Antibody variants against a HicB-like antitoxin

The target, a HicB-like antitoxin of toxin-antitoxin system domain-containing protein, or possibly one domain of it: MRQYKIIVEKHPDGYVAYPLGLKGIVVGQGDTYDEALSDVKSAIRFHIESFGEDILETEPPILEVFVAETKI

The starting binder, an antibody Fv: VH: QVQLVQSGAEVKKPGSSVKVSCKASGGSFIYFYIHWVRQAPGQGLEWIGRITPDAGYTNYNQKFKGRATITADKSTSTAYMELSSLRSEDTAVYYCARSERIDPYARFYWGQGTLVTVSS VL: QIQLTQSPSSLSASVGDRVTITCSASSSVESIYWYQQKPGKAPKAWIYYTSNLESGVPSRFSGSGSGTDYTLTISSLQPEDFATYYCQQKRLVRLTFGGGTKVEIK

Folding the sequences together gives this model.
């Protein structure tokens, strides 16, 4: 049983969710935050069942993520 | 390759309901999004909604919310679309289509269509 | 909600002509899918994710575009290409379709 850090993006017409570092591999979608989060949980379980634990093999785990804004 | 086979044509009276089935064969049903789309005679394509068969989440075109009900039966690999309070303008060919949940190119594969005729 | 506008709504061309169909989205989309439909038949997936031909699609077909402007091109029109072509986008959980372009052979 592993914890995943999930990014949930709000778009003009819905929500996209994905595990940190795995966008483009496993995504969930929905009309609401909760739907997208539930969908990505299902997609993660589904991917593990289909392809094994390889989705979980990253070098060191990402401990934290910070969002910052800057001008160039 | 997974194929989608739909139930046969139906003739319905105004005010009744119709339930169209879409059976998937040749692969795991739970790996798809199943969409429903219709085409009235001489008209373009209109999206009705979709289902995630694994979790049972549904999303609808607002036009059909309250009249369309999409369901799935994982044990038979069959999705259903039920449309209630039928009107003559609901006469159309109803298609199911699938897309991969983890295919980054999300290709779509269509069933053969089901003609639903609503006449008084 | 994203709207797709196809141009032209119909066209007539001779065998061998280069044909271009456009699909314009009301706001930026990631990709466009194309379908071919012949009378009395279900739509067939033709081009997926803007530029990828489905299996069995002749190489005279191509797709391109980005943002809001997408095209389907037939480099040398053949008699079997007589059909209506639809563009489609997928934004999150929702699909929308263009109004179609009917291609007729002179």
């Amino acid at each position: 049983m592993r914890q995943y850090k999930i990014i949930v993006e709000k778009h003009p017409d819905g929500y996209v969710a994905y595990p940190l570092g795995l966008k483009g591999i496993v995504v969930g979608q929905g009309d609401t935050y909760d739907e997208a989060l539930s969908d990505v949980k299902s997609a993660i379980r589904f991917h593990i069942e289909s392809f094994g634990e390889d989705i979980l093999e990253t070098e060191p785990p990402i401990l934290e993520v910070f969002v910052a804004e800057t001008k160039i | 390759q997974v194929q989608l086979v739909q139930s046969g044509a139906e003739v319905k009276k105004p005010g009744s309901s119709v339930k169209v089935s879409c059976k998937a064969s040749g692969g795991s049903f739970i790996y798809f999004y199943i969409h429903w789309v219709r085409q009235a005679p001489g008209q373009g394509l209109e999206w009705i909604g979709r289902i995630t068969p694994d979790a049972g989440y549904t999303n609808y075109n607002q036009k059909f919310k309250g009249r369309a009900t999409i369901t799935a039966d994982k044990s038979t690999s069959t999705a259903y679309m039920e449309l209630s309070s039928l009107r003559s303008e609901d006469t159309a060919v109803y298609y199911c289509a699938r897309s991969e949940r983890i295919d980054p190119y999300a290709r779509f594969y269509w069933g053969q269509g089901t003609l639903v005729t609503v006449s008084s | 909600q994203i709207q797709l506008t196809q141009s032209p709504s119909s066209l007539s061309a001779s065998v061998g002509d280069r044909v271009t169909i456009t699909c314009s989205a009301s706001s930026s989309v990631e990709s466009i899918y194309w379908y071919q439909q012949k009378p009395g038949k279900a739509p067939k997936a033709w081009i997926y994710y803007t530029s990828n031909l489905e299996s069995g699609v002749p190489s005279r077909f191509s797709g391109s575009g980005s943002g809001t402007d997408y095209t389907l091109t037939i480099s040398s029109l053949q008699p079997e290409d007589f059909a209506t072509y639809y563009c489609q986008q997928k934004r999150l959980v929702r699909l929308t379709f263009g109004g179609g372009t009917k291609v007729e052979i002179k």

Binder residues carry the prefix H: (heavy) or L: (light) and are numbered sequentially along each chain. Unprefixed residues belong to the target. All structures and binding effects here come from computation, not experiment.

The heavy chain mainly faces a helix presenting acidic Glu35 and Asp39, polar Ser42, basic Arg45, and aromatic Phe46 and Phe51. CDR-L3 meets strands and loops around Asp13, Val16, Gln29, Gly30 and Asp31. Each design is built on, and compared with, the best design so far.

1. H:Tyr33→Lys replaces a CDR-H1 residue that hydrogen-bonds to Asp39. Introducing this swap raises the binder's predicted affinity, and it is carried forward. The lysine forms a salt bridge with Asp39, which probably suits the carboxylate better than a neutral hydroxyl does. Elsewhere, H:Arg50 gains a hydrogen bond to Gln29, while L:Arg91 loses its salt bridge with Asp13.

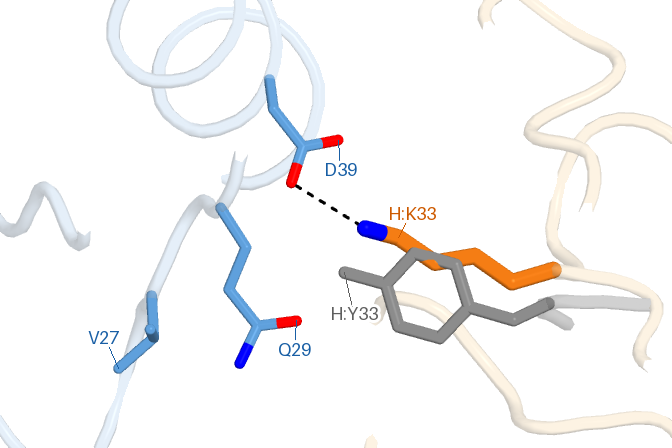
H:Tyr33→Lys, with the old side chain gray, the new one orange, and target residues Val27, Gln29 and Asp39 blue. Dashes in these pictures mark polar contacts in a single prediction; only those that persist from model to model count as bonds in the text.

2. L:Leu92→Tyr/L:Val93→Tyr alters CDR-L3, where the leucine touches His11 and Asp13 and the valine lies against Gln29 and Gly30. This variant is predicted to leave the binder far less able to bind. No reliable bound arrangement emerges; the rings may be too bulky so close to the strands.

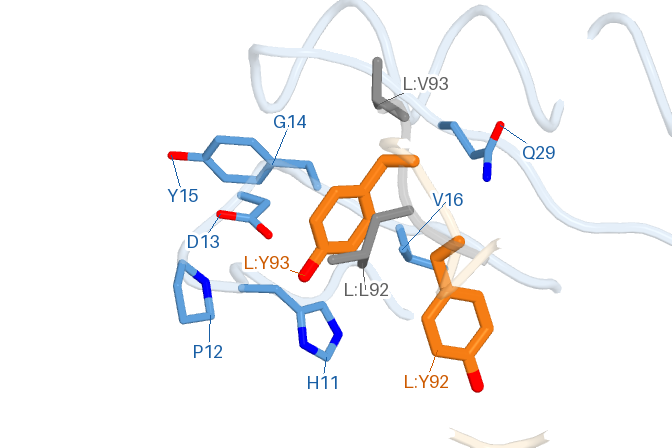
L:Leu92→Tyr/L:Val93→Tyr beside His11, Asp13 and Gln29.

3. H:Ile102→Gly/H:Pro104→Glu changes CDR-H3, where the isoleucine contacts Phe46, Ser50 and Phe51 and the proline contacts Ile25. Under these swaps, computed affinity hardly moves, and neither is kept. Both new residues only graze the target. Gains elsewhere, including a salt bridge from L:Glu30 to Lys23, may offset the lost packing.

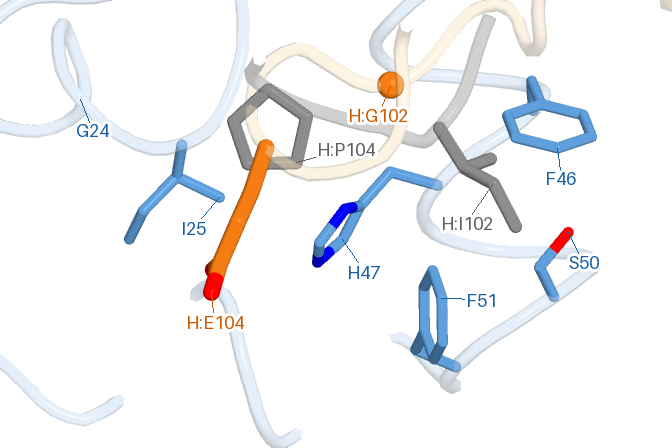
H:Ile102→Gly/H:Pro104→Glu near Ile25, Phe46 and Phe51.

4. H:Ile30→Phe/H:Ile102→Thr/L:Val93→Tyr replaces isoleucines that touch Phe46 and the valine beside Gln29 and Gly30. If these swaps were made, binding would probably be severely compromised. The complex cannot be modelled with confidence. L:Tyr93, shared with design 2, is a suspect but is not tested alone.

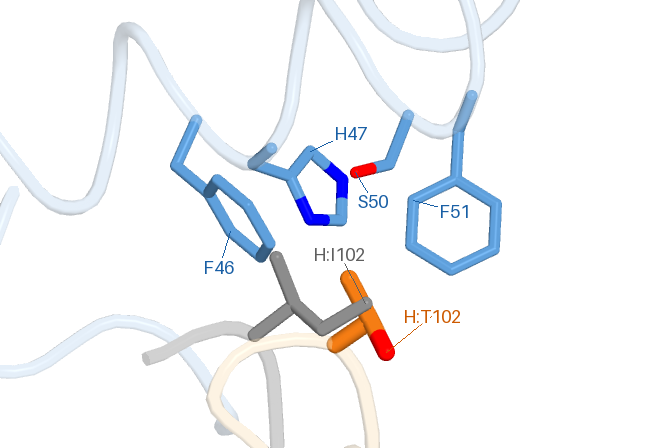
H:Ile102→Thr with Phe46, Ser50 and Phe51.

5. H:Tyr31→Val/H:Asn59→Tyr/H:Pro104→Leu spans the heavy-chain loops. H:Tyr31 contacts Phe46 and Glu49, H:Asn59 hydrogen-bonds to Asp31 and Glu35, and H:Pro104 touches Ile25. With these swaps in place, the binder is predicted to underperform the best design so far. Its placement is uncertain, so lost hydrogen bonding is only a possible cause.

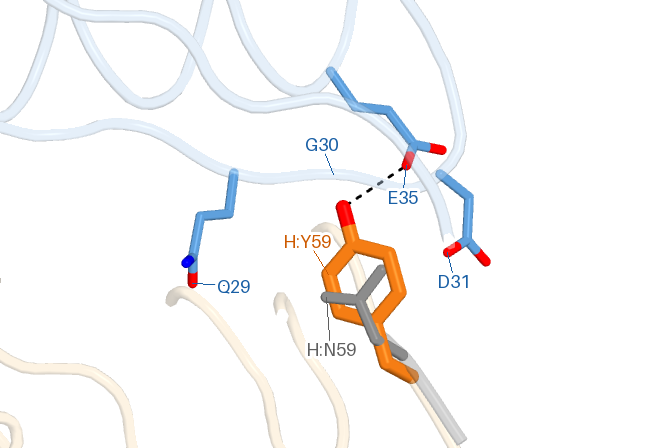
H:Asn59→Tyr beside Asp31 and Glu35.

6. H:Arg50→Tyr replaces the CDR-H2 residue that hydrogen-bonds to Gln29. Introducing it lowers predicted affinity. No dependable structure shows why, but arginine's reach and charge may suit a region near acidic Glu35 better than a rigid ring does.

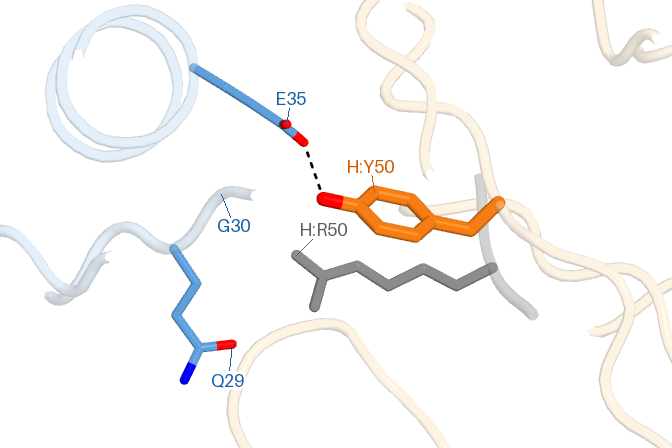
H:Arg50→Tyr near Gln29, Gly30 and Glu35.

7. H:Ile102→Gln/L:Val93→Asn puts amides where the isoleucine meets Phe46, Ser50 and Phe51 and the valine meets Gln29 and Gly30. The variant is expected to leave the binder less able to bind. Its contacts remain unresolved; burying polar groups without good partners could be the cost.

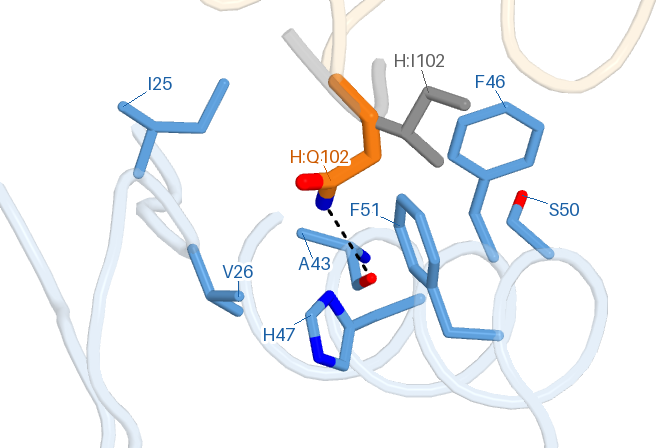
H:Ile102→Gln among Ile25, Phe46 and Phe51.

8. H:Arg101→Leu/H:Ile102→Gly replaces that same isoleucine and an arginine that pairs with Asp39, hydrogen-bonds to Ser42 and touches Phe46. Under these swaps, predicted affinity moves upward, and both are kept. The leucine nestles against Ser42, Ala43 and Phe46, and the glycine forms a main-chain hydrogen bond with the backbone of Val27. Nonpolar packing and a closer backbone approach plausibly work together, while H:Lys33 still satisfies Asp39. L:Arg91 also regains its salt bridge with Asp13.

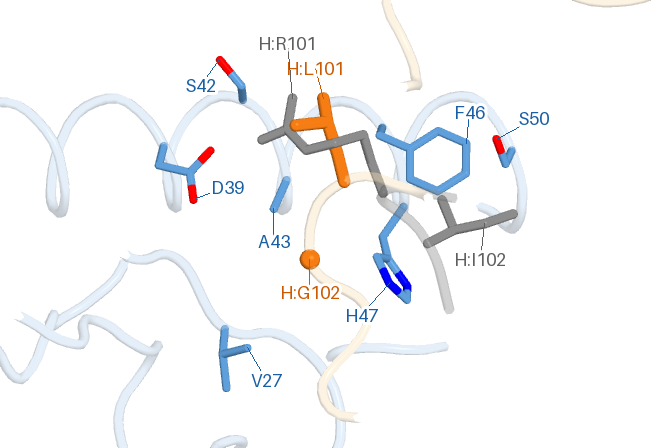
H:Arg101→Leu/H:Ile102→Gly with Val27, Asp39, Ala43 and Phe46.

9. H:Ile30→Phe/H:Asp54→Tyr/L:Arg91→Asn changes an isoleucine now without lasting contact, an aspartate bonded to Ser42 and Arg45, and the arginine paired with Asp13. If these swaps were made, modelled binding would be badly compromised. H:Phe30 finds no steady partner, H:Tyr54 hydrogen-bonds to Arg45, and L:Asn91 only brushes Val16. The lost salt bridges are a likely cause, though their shares cannot be separated.

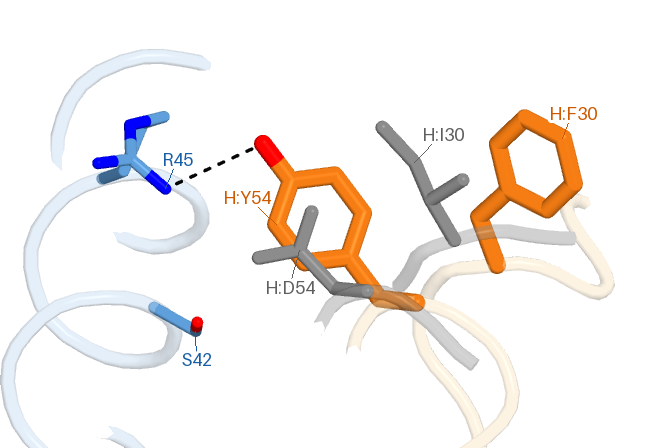
H:Ile30→Phe/H:Asp54→Tyr with Ser42 and Arg45.

10. H:Lys33→Arg/L:Leu92→Ala alters the partner of Asp39 and a leucine lying across His11, Asp13, Gly14 and Val16. With both in place, the binder is expected to underperform the best design so far. The arginine preserves the salt bridge, but the alanine reaches only Asp13, so lost packing seems the likelier cause.

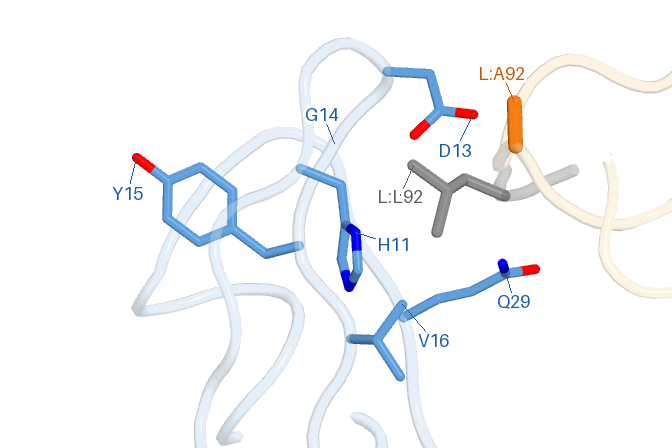
L:Leu92→Ala beside His11, Asp13, Gly14 and Val16.

11. L:Leu92→Lys changes only that leucine, on the same patch from His11 to Val16. Introducing it lowers computed affinity. The lysine retains the contacts and adds a backbone hydrogen bond to Gln29, so contacts do not explain the result. Partly burying a charge may carry a penalty.

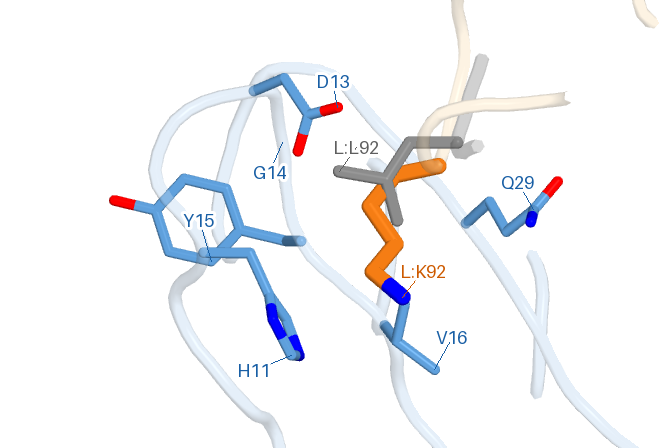
L:Leu92→Lys with His11, Asp13, Val16 and Gln29.

12. H:Asn59→His/L:Val93→Arg replaces the asparagine bridging Asp31 and Glu35 and the valine against Gln29 and Gly30. The variant is predicted to leave the binder much less able to bind. The histidine holds Asp31 but loses Glu35, and the arginine abandons the strand to pair with Asp39. The new salt bridge apparently cannot repay those losses.

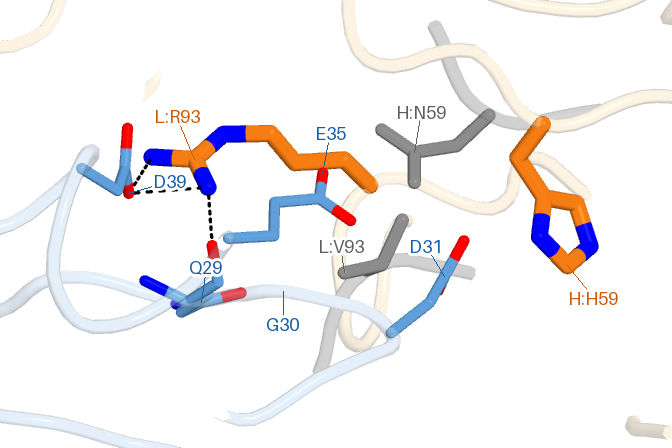
H:Asn59→His/L:Val93→Arg near Gln29, Asp31, Glu35 and Asp39.

13. H:Asn59→Lys/L:Arg94→Tyr changes residues that hold Asp31 by a hydrogen bond and a salt bridge, respectively. Under these swaps, predicted affinity moves sharply downward. No trustworthy complex results, hinting that a positive charge on the heavy chain cannot substitute for the original arrangement.

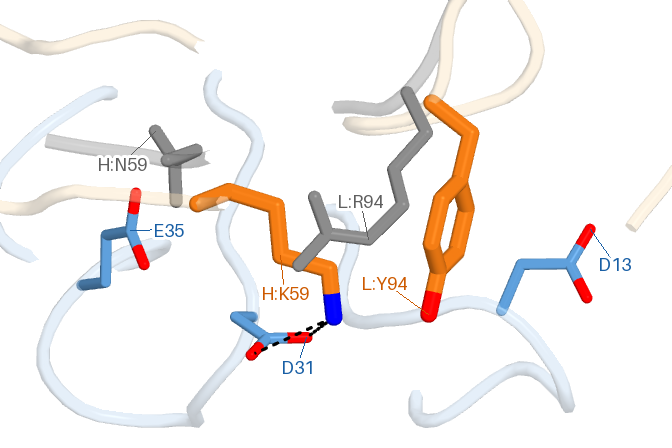
H:Asn59→Lys/L:Arg94→Tyr with Asp13, Asp31 and Glu35.

14. H:Ala55→Ser/H:Pro104→Glu replaces an alanine that skims Ser38 and Ser42 and a proline resting on Ile25 and Val27. If these swaps were made, binding would be expected to improve, and both are carried forward. The serine merely grazes Ser38, the glutamate grazes Gly24, and H:Leu101 loses contact with Ala43. These contacts do not account for the gain.

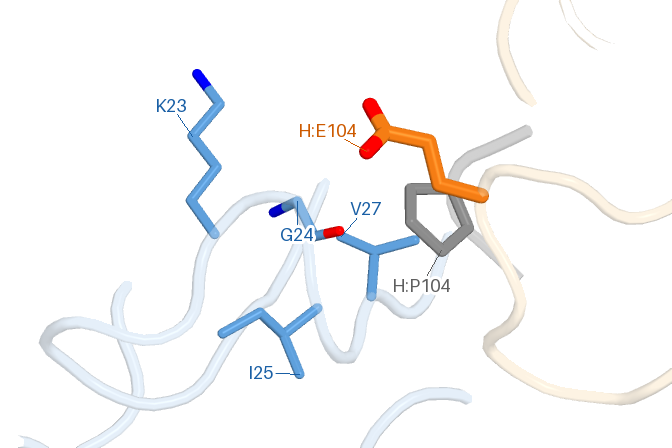
H:Pro104→Glu near Lys23, Gly24, Ile25 and Val27.

15. H:Tyr57→Arg/L:Arg94→Tyr exchanges a ring lying on Glu35 and Ser38 and the arginine paired with Asp31. With these in place, the binder is predicted to fall far below the best design so far. H:Arg57 keeps the helix contacts and hydrogen-bonds to Ser38, while L:Tyr94 offers Asp31 a neutral hydrogen bond. As in design 13, removing the charge of L:Arg94 may be responsible.

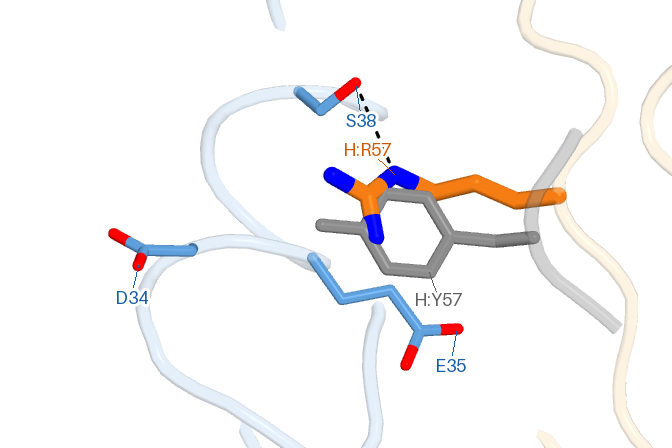
H:Tyr57→Arg beside Asp34, Glu35 and Ser38.

16. H:Tyr57→Ser/H:Asn59→Tyr/H:Glu100→Trp changes that same ring, the asparagine bonded to Asp31 and Glu35, and a glutamate that scarcely reaches Phe46. Introducing these swaps greatly lowers predicted affinity. The binder cannot be placed reliably; disruption around Glu35 is one plausible reason.

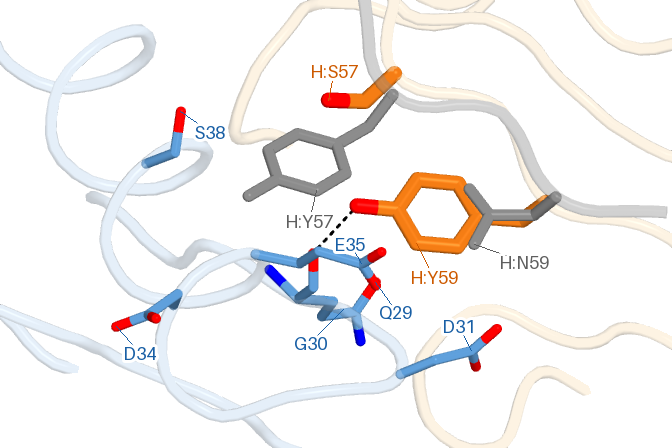
H:Tyr57→Ser/H:Asn59→Tyr with Asp31, Glu35 and Ser38.

17. H:Asp54→Gln/H:Tyr57→Leu/H:Glu100→Met replaces the partner of Ser42 and Arg45, the ring on Glu35 and Ser38, and the glutamate near Phe46. The variant is expected to leave the binder far less able to bind. The methionine settles against Phe46, but the glutamine loses Arg45, the leucine loses Ser38, and H:Gly102 releases Val27. Together with design 9, this suggests that the charge of H:Asp54 matters.

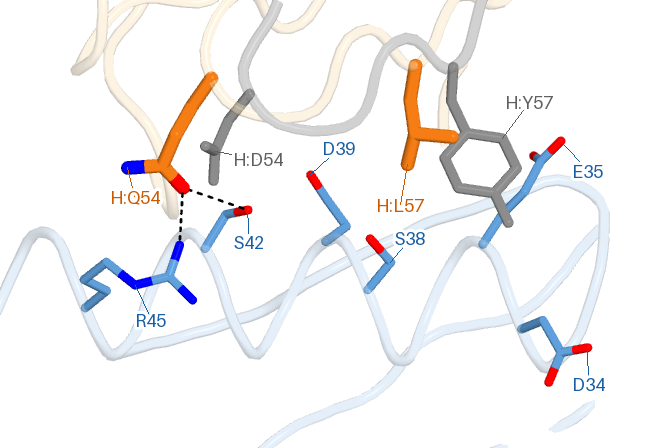
H:Asp54→Gln/H:Tyr57→Leu along Glu35, Ser38, Ser42 and Arg45.

18. H:Tyr31→Lys/H:Glu104→Pro/L:Arg91→Tyr replaces a tyrosine contacting Phe46 and Glu49, the glutamate near Gly24, and the arginine paired with Asp13. Under these swaps, computed affinity moves upward, and all are kept. The binder shifts on the target. H:Lys31 touches Phe46 and hydrogen-bonds to Ser50, and the restored proline meets His47 and Phe51. L:Tyr91 lies against Val16, Lys23 and Gly24, and hydrogen-bonds to Glu9 and, through backbone, to Gln29. This broader fit probably outweighs losses such as the bond from H:Gly102 to Val27, though no single swap can be credited.

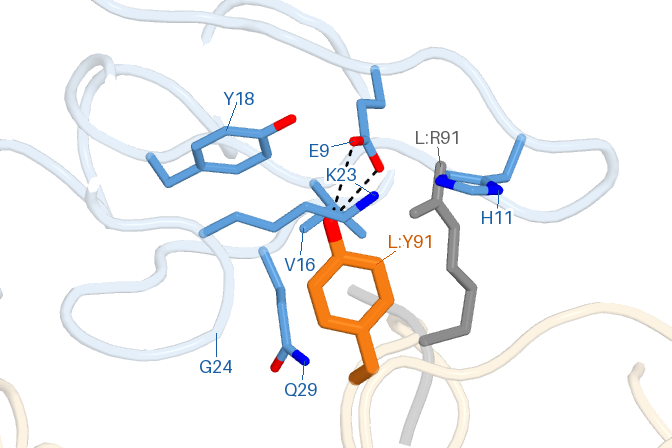
L:Arg91→Tyr near Glu9, Val16, Lys23 and Gly24, with the old binder overlaid on the new pose.

Design 18 is the best overall: VH: QVQLVQSGAEVKKPGSSVKVSCKASGGSFIKFKIHWVRQAPGQGLEWIGRITPDSGYTNYNQKFKGRATITADKSTSTAYMELSSLRSEDTAVYYCARSELGDPYARFYWGQGTLVTVSS VL: QIQLTQSPSSLSASVGDRVTITCSASSSVESIYWYQQKPGKAPKAWIYYTSNLESGVPSRFSGSGSGTDYTLTISSLQPEDFATYYCQQKYLVRLTFGGGTKVEIK

It differs from the start by H:Tyr31→Lys/H:Tyr33→Lys/H:Ala55→Ser/H:Arg101→Leu/H:Ile102→Gly/L:Arg91→Tyr. It is predicted to bind far better than the start, with moderate confidence in the modelled interface.

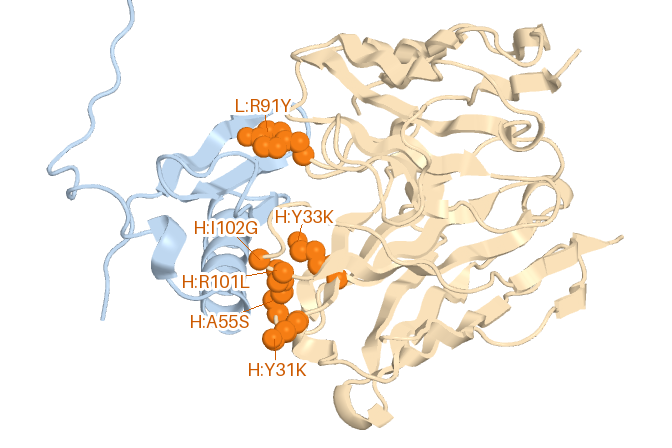
The final complex, with the target pale blue, the binder pale orange, and side chains that differ from the start as orange spheres.

Against this target, the predictions favor matched charges and hydrogen bonds: H:Lys33 for Asp39, H:Asp54 for Arg45, L:Arg94 for Asp31, H:Arg50 for Gln29, and the small amide of H:Asn59 between Asp31 and Glu35. Around Phe46 and Phe51 they favor nonpolar H:Leu101 paired with H:Gly102, whose backbone can approach closely. On the strands they favor medium aliphatic side chains, L:Leu92 and L:Val93, and, alongside its accompanying swaps, the hydrogen-bonding ring of L:Tyr91.

They disfavor tyrosine in place of H:Arg50 and lysine in place of L:Leu92. Less certainly, because those swaps come in groups, they disfavor neutralizing H:Asp54 or L:Arg94, enlarging H:Asn59, replacing H:Tyr57, and making L:Val93 bulky or polar.